Side-chain changes in a minibinder against a Cupriavidus transposase

The target was an IS116/IS110/IS902 family transposase from Cupriavidus.

Target sequence, possibly a single domain of the protein: MVLARFALQIRPPARPLPDEAQREFADLLDRRSQLVAMRAQEKAWVATAPPVALKSLKEHIAWLDARIKSHDIDMTHKLRTSDVWKNKVELLDSMPT

Starting minibinder sequence: MDFFKNLSEKEFIELFKLFIKLAKNPDEKEGVADIFYLLLKEEYDKEKTKKIAEYMYKNYVAQ

Structure prediction before any mutation:
Amino acid sequence: MVLARFALQIRPPARPLPDEAQREFADLLDRRSQLVAMRAQEKAWVATAPPVALKSLKEHIAWLDARIKSHDIDMTHKLRTSDVWKNKVELLDSMPT
Amino acid sequence: MDFFKNLSEKEFIELFKLFIKLAKNPDEKEGVADIFYLLLKEEYDKEKTKKIAEYMYKNYVAQ
């Protein structure tokens, strides 16, 4: 009942510099998208919820709103301290068209 | 060190365009723009932040 062995050998190792920074940023965007999807699902349930469930649904939506905001703030802090992304801007400015 | 406080408006837009290219779908593009909007608010006054943000969302997110 164990056929998962082959999947572990396909992933190439991370390359230094831009691949690692891109992967981290993409992972943070993926988590943000998961939070947004959870909020959208809760908002959809509000439309048909019985009155006894409305309070808990609306509280959860408010929590998700706050979590998304704090997640975005954390992402800006990571971007502000990353020398890798600063260097990419300098490269783009040196490229023709 | 906070390198964003030394970026010109042009450099800011070029960095944003680079990050937009990394986004895999429209939800991720909107996320990039939301994050960059927060960065803009730290660098520019309200009028300029709004102008640049409208440009970013109109040209790279609302597709």

All structures and binding effects described here were predicted by computation, and none was measured.

In the first candidate, D27E, the predicted bond with the target was stronger than in the starting design. Asp27, in the binder's second helix, had made no lasting contact, whereas Glu27 formed a salt bridge with target Arg32 and lay against target Val36. The extra methylene probably brought the same charge within reach of a partner. Binder Leu39 also gained a backbone hydrogen bond to target Arg80. This candidate became the current lead.

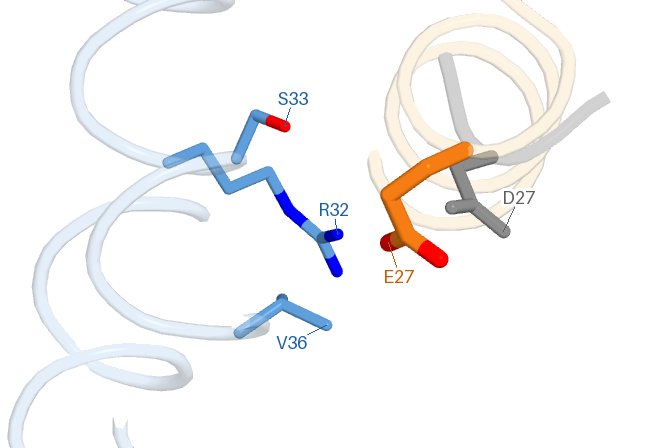
D27E is shown with the old side chain in gray, the new one in orange, and target Arg32, Ser33 and Val36 in blue. These views use one predicted model apiece and draw its polar contacts as dashes; only those that persist from model to model count as bonds in the text.

The L38Y candidate's predicted binding fell far short of the current lead's. Leu38, in the binder's second helix, had rested against target Asp72 and Thr76, and with tyrosine there the binder could not be placed reliably on the target. The aromatic ring may have been too bulky for the site. The change was dropped.

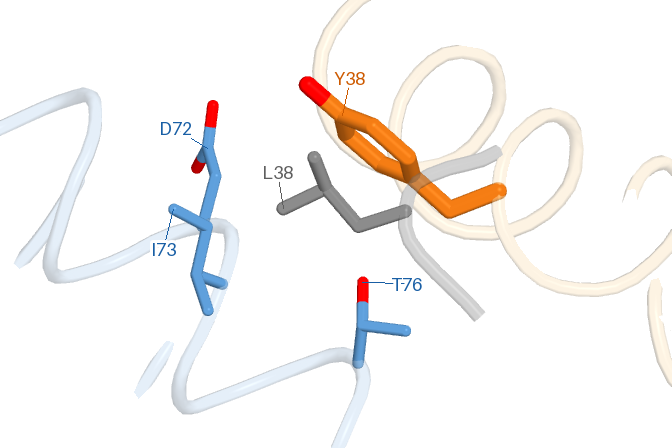
L38Y is shown beside target Asp72, Ile73 and Thr76.

When L22Y, K24I and D34K were introduced into the current lead, predicted binding was greatly weakened. On the binder, Leu22 of the first helix had touched target Gln22 and Phe25, while loop residue Lys24 and second-helix Asp34 had formed salt bridges with target Asp30 and Arg32, respectively. The candidate yielded no dependable complex and was discarded. Lost charge pairing or added bulk could have been responsible, but the effects could not be separated.

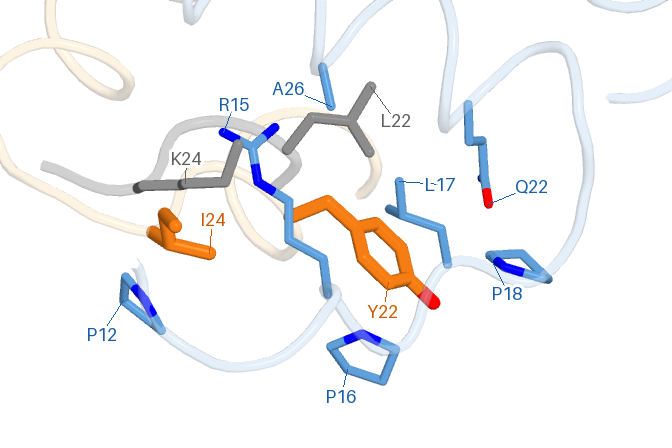
L22Y and K24I are shown with target residues including Pro18, Gln22 and Ala26.

What L38D did to computed binding was weaken it severely. Aspartate replaced the binder leucine that had lain against target Asp72 and Thr76, and the binding arrangement again became uncertain. Repulsion from Asp72 was a plausible cause. Together with the tyrosine result, this suggested a site suited to a moderately sized nonpolar side chain, and Leu38 stayed.

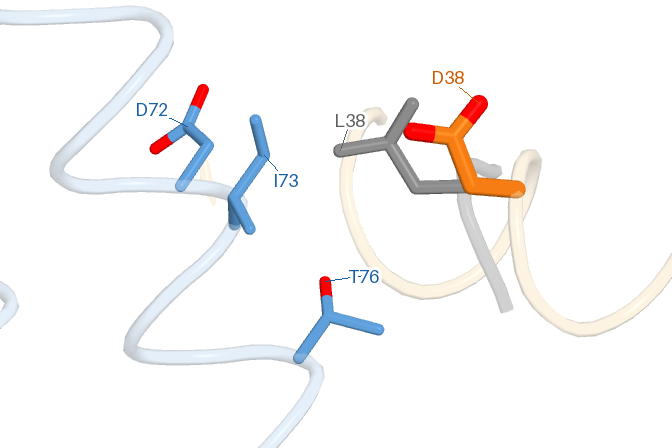
L38D is shown beside target Asp72, Ile73 and Thr76.

In the candidate combining E11W, G31Y and L38Y, the modelled bond was far weaker than in the current lead. Glu11 of the binder's first helix had touched target Asp93, and Gly31 of its second had only grazed target Leu29 and Arg32. No trustworthy structure showed where the new rings would sit. Since L38Y had been very damaging alone, little could be learned about the other changes, and none was kept.

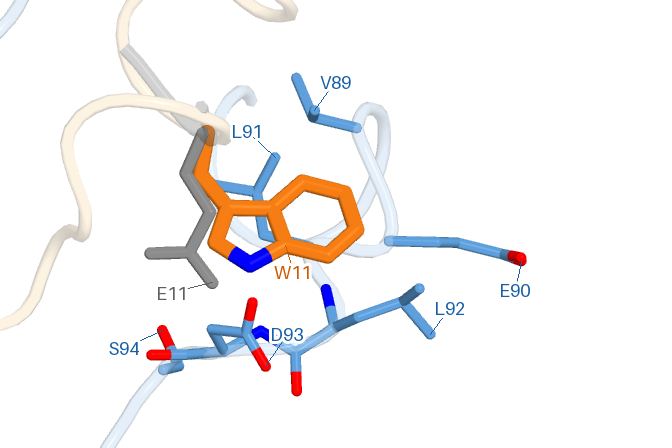
E11W is shown near target Val89, Leu92 and Asp93, with the candidate overlaid on the earlier design's pose.

The E28Q candidate far outperformed the current lead in predicted binding. Glu28, in the binder's second helix, had contacted target Leu29 and Ser33 but held its negative charge near target Asp30. Gln28 stayed against Leu29 and hydrogen-bonded to Asp30 and Ser33. Its neutral amide, a hydrogen donor of nearly the same size, apparently turned repulsion into attraction. Binder Glu27 also gained a hydrogen bond to target Ser33, and the candidate became the current lead.

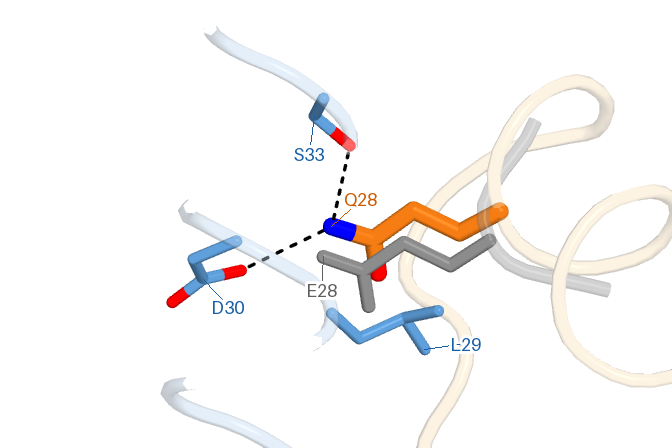
E28Q is shown with target Leu29, Asp30 and Ser33.

When F19D, L22I and E42D were introduced, predicted binding improved. In the binder's first helix, Phe19 had nestled against target Phe25, Leu79 and Trp85; Asp19 gave up Leu79 but kept the others and hydrogen-bonded to Trp85. Binder Ile22 added target Ala26 to leucine's contacts with Gln22 and Phe25. In the second helix, binder Asp42 formed a salt bridge with target Arg80, which glutamate had merely touched. The changes passed together into the current lead, with no way to credit any one.

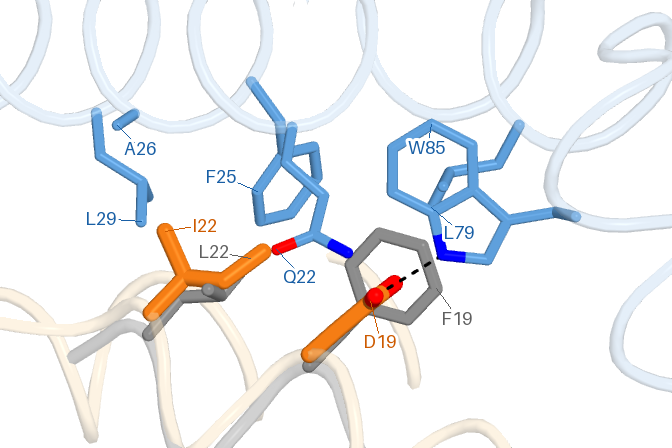
F19D and L22I are shown with target residues including Gln22, Phe25, Ala26, Leu79 and Trp85.

The effect of Q28N was to weaken predicted binding sharply. Binder Asn28 still touched target Leu29 but lacked glutamine's hydrogen bonds to target Asp30 and Ser33. Next to it, binder Glu27 lost its salt bridge to target Arg32 and its hydrogen bond to Ser33. The amide seemed to need glutamine's full length to support this network, and Gln28 was retained.

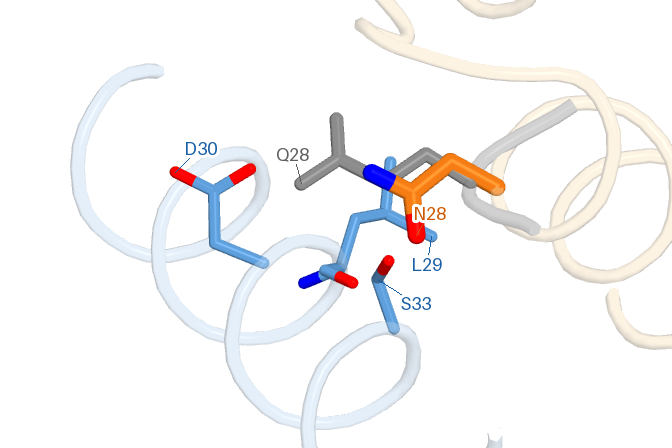
Q28N is shown with target Leu29, Asp30 and Ser33, with the old binder overlaid on the new pose.

In the I35H candidate, the computed bond was much weaker than in the current lead. Ile35, in the binder's second helix, had fitted against target Asp72, Met75 and Thr76, but with histidine no convincing bound structure emerged. A flat, polar ring was probably a poor substitute for a branched hydrocarbon there. The change was set aside.

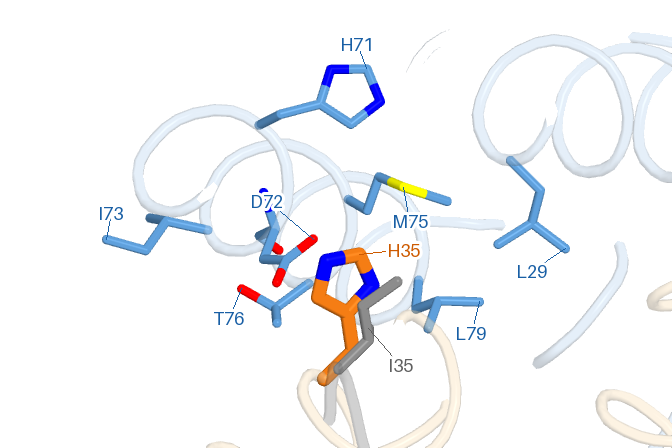
I35H is shown near target Asp72, Met75 and Thr76, with the candidate overlaid on the earlier design's pose.

The candidate carrying E11Q and F16A underperformed the current lead in predicted binding. Both changes lay in the binder's first helix. Gln11 replaced a like-charge approach to target Asp93 with a hydrogen bond, while neither Phe16 nor Ala16 consistently touched the target. These contacts did not explain the decline, and the pair was not kept.

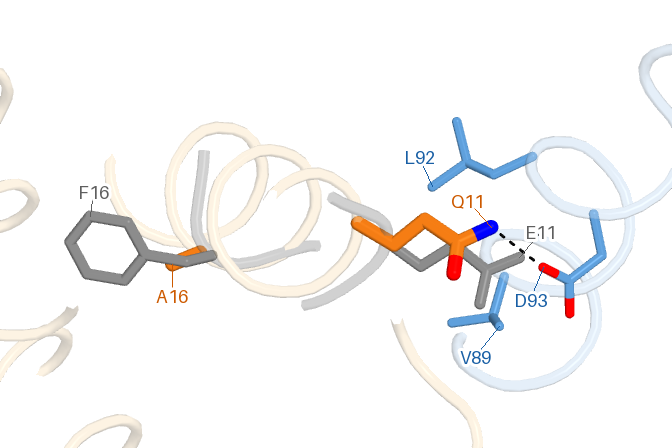
E11Q and F16A are shown with target Val89, Leu92 and Asp93.

When E43S was introduced, modelled binding was greatly weakened. Glu43, in the binder's second helix, had formed a salt bridge with target Arg80, which the short, neutral serine scarcely reached. Binder Asp2 lost its own salt bridge to that arginine, and binder Phe4 shifted from target Leu79 to Trp85. The acidic groups around Arg80 thus appeared to be an important anchor, and Glu43 stayed.

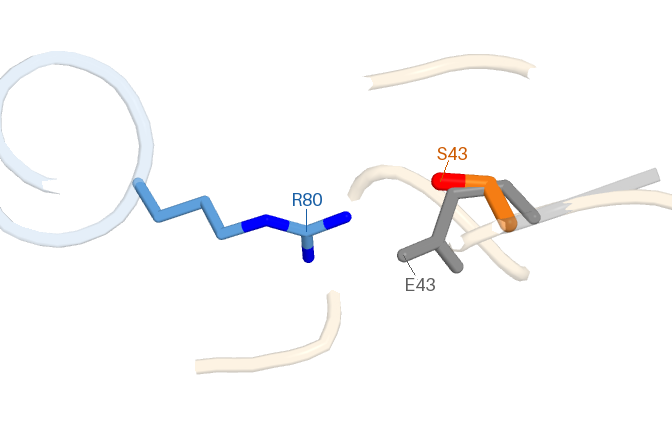
E43S is shown with target Arg80.

What E11Q alone did to predicted binding was leave it about as it was. Binder Gln11 again hydrogen-bonded to target Asp93 in place of a like-charge approach, perhaps gaining little because water competed for these groups. The current lead was retained. The result pointed to F16A as the liability in the earlier pair, possibly because Phe16 supported the binder's own fold.

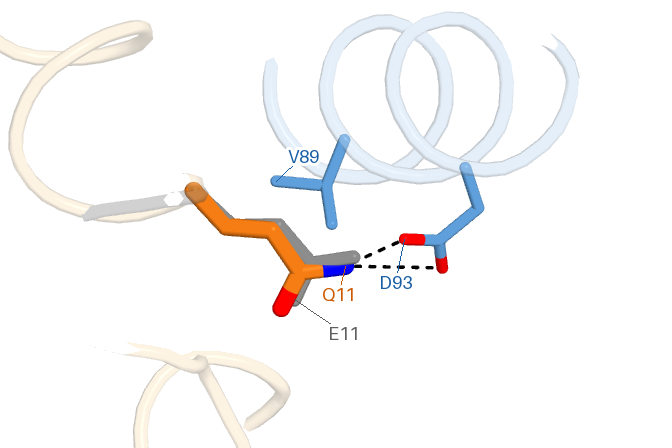
E11Q is shown with target Val89 and Asp93.

In the candidate with E11Q, D34R and K48E, the predicted bond was weaker than in the current lead. Binder Gln11 bonded to target Asp93 as before, and position 48, in the binder's third helix, had no persistent contact with either side chain. Binder Asp34 had paired with target Arg32 despite lying near the like charge of target Asp72, whereas Arg34 only brushed them. The lost salt bridge was the likeliest cause, although it was not isolated. The candidate was dropped.

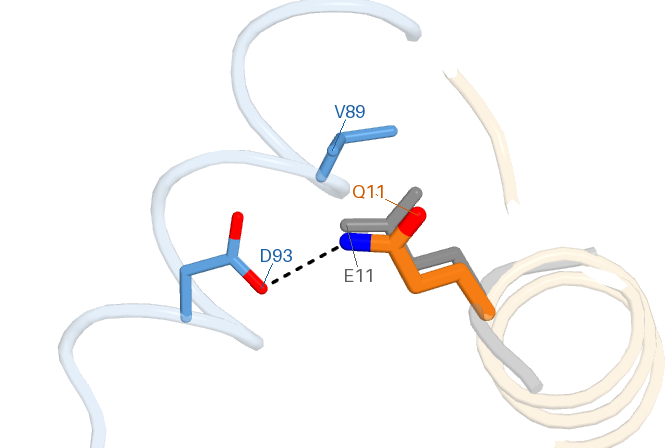
The E11Q change of this candidate is shown with target Val89 and Asp93.

The candidate with M1S and K51R outperformed the current lead in computed binding. At the binder's amino terminus, Met1 had skimmed target Arg80 and Thr81, and Ser1 skimmed only Arg80. Neither Lys51 nor Arg51, in the binder's third helix, held a contact with the target. Binder Glu11 gained a contact with target Val89, but the interface offered no clear explanation. Both changes entered the current lead.

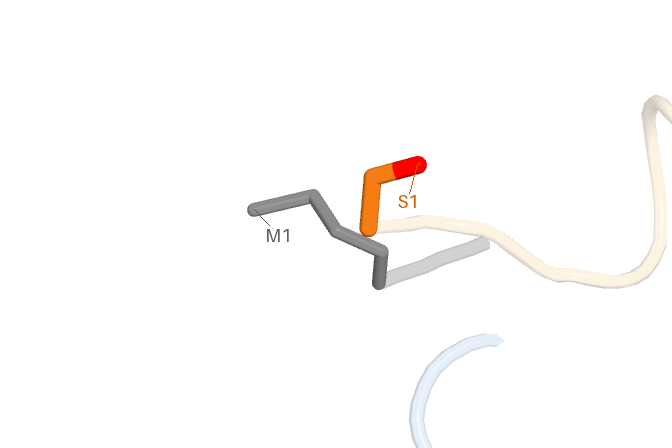
M1S is shown, with no target residue near enough to be drawn.

When E27T, Q28H and D34R were introduced into the binder's second helix, predicted binding fell steeply. Thr27 still touched target Ser33 but lost the hydrogen bond to it, along with the salt bridge to target Arg32 and the contact with target Val36. His28 kept target Leu29 and Asp30 as partners but not Ser33, and Arg34 lay against target Arg32 where aspartate had formed a salt bridge. These combined losses probably outweighed a new salt bridge from binder Asp19 to target Lys88. None of the changes was kept.

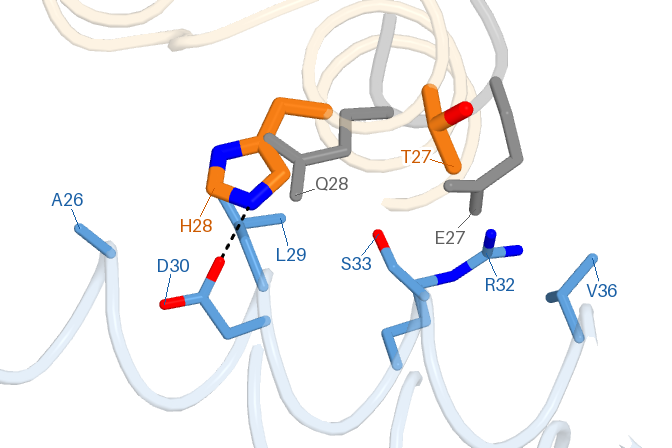
Q28H and E27T are shown with target residues including Leu29, Asp30, Arg32, Ser33 and Val36.

What L7F and F36Y did to predicted binding was weaken it. In the binder's opening loop, Phe7 touched target Val89 as leucine had. In its second helix, Tyr36 lost the contact that Phe36 had made with target Leu79, and binder Ile35 parted from target Thr76. The added hydroxyl may have suited this nonpolar patch poorly, though L7F could also have contributed. The current lead stood.

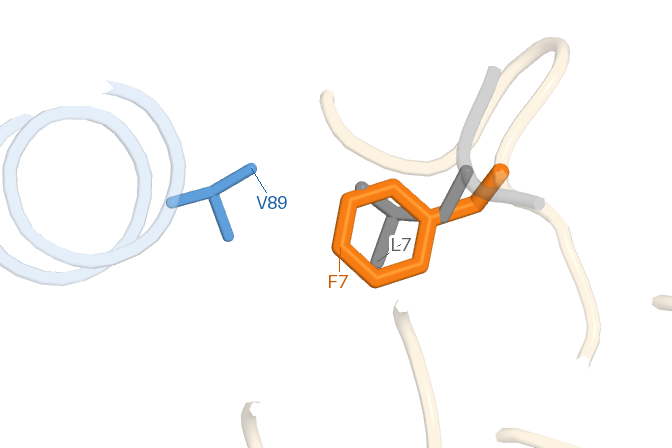
L7F is shown with target Val89.

The best design overall was the lead that emerged with M1S and K51R, which also carried D27E, E28Q, F19D, L22I and E42D. It was predicted to bind far better than the starting design, with a confidently modelled interface.

Final sequence: SDFFKNLSEKEFIELFKLDIKIAKNPEQKEGVADIFYLLLKDEYDKEKTKRIAEYMYKNYVAQ

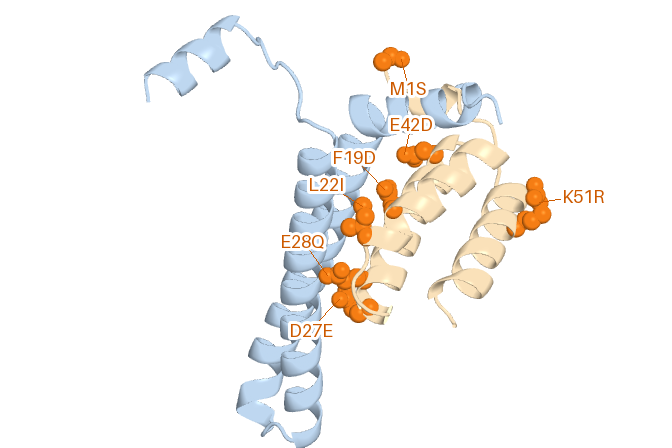
The whole final complex is shown with the target in pale blue, the binder in pale orange, and side chains that differ from the start as orange spheres.

The predictions favored a binder that met the target's Asp30, Arg32 and Ser33 with polar side chains of suitable reach and charge. The clearest cases were glutamate at binder position 27 and glutamine at 28, accompanied by Lys24 and Asp34. They also favored acidic groups around target Arg80, supplied by binder Asp2, Asp42 and Glu43, of which only Glu43 was tested alone.

Against the target helix bearing Asp72 and Thr76, the predictions favored medium-sized aliphatic side chains, binder Ile35 and Leu38. With less direct support, they favored binder Phe36 against target Leu79, and binder Asp19 and Ile22 around target Phe25. Binder Phe16 appeared worth preserving despite its lack of steady contact, while position 11 accepted glutamate or glutamine about equally. The binder changes to avoid, on these predictions, were tyrosine or aspartate at 38, histidine at 35, a shorter amide or a negative charge at 28, loss of the acid at 43 and, judging only from combined changes, a positive charge at 34.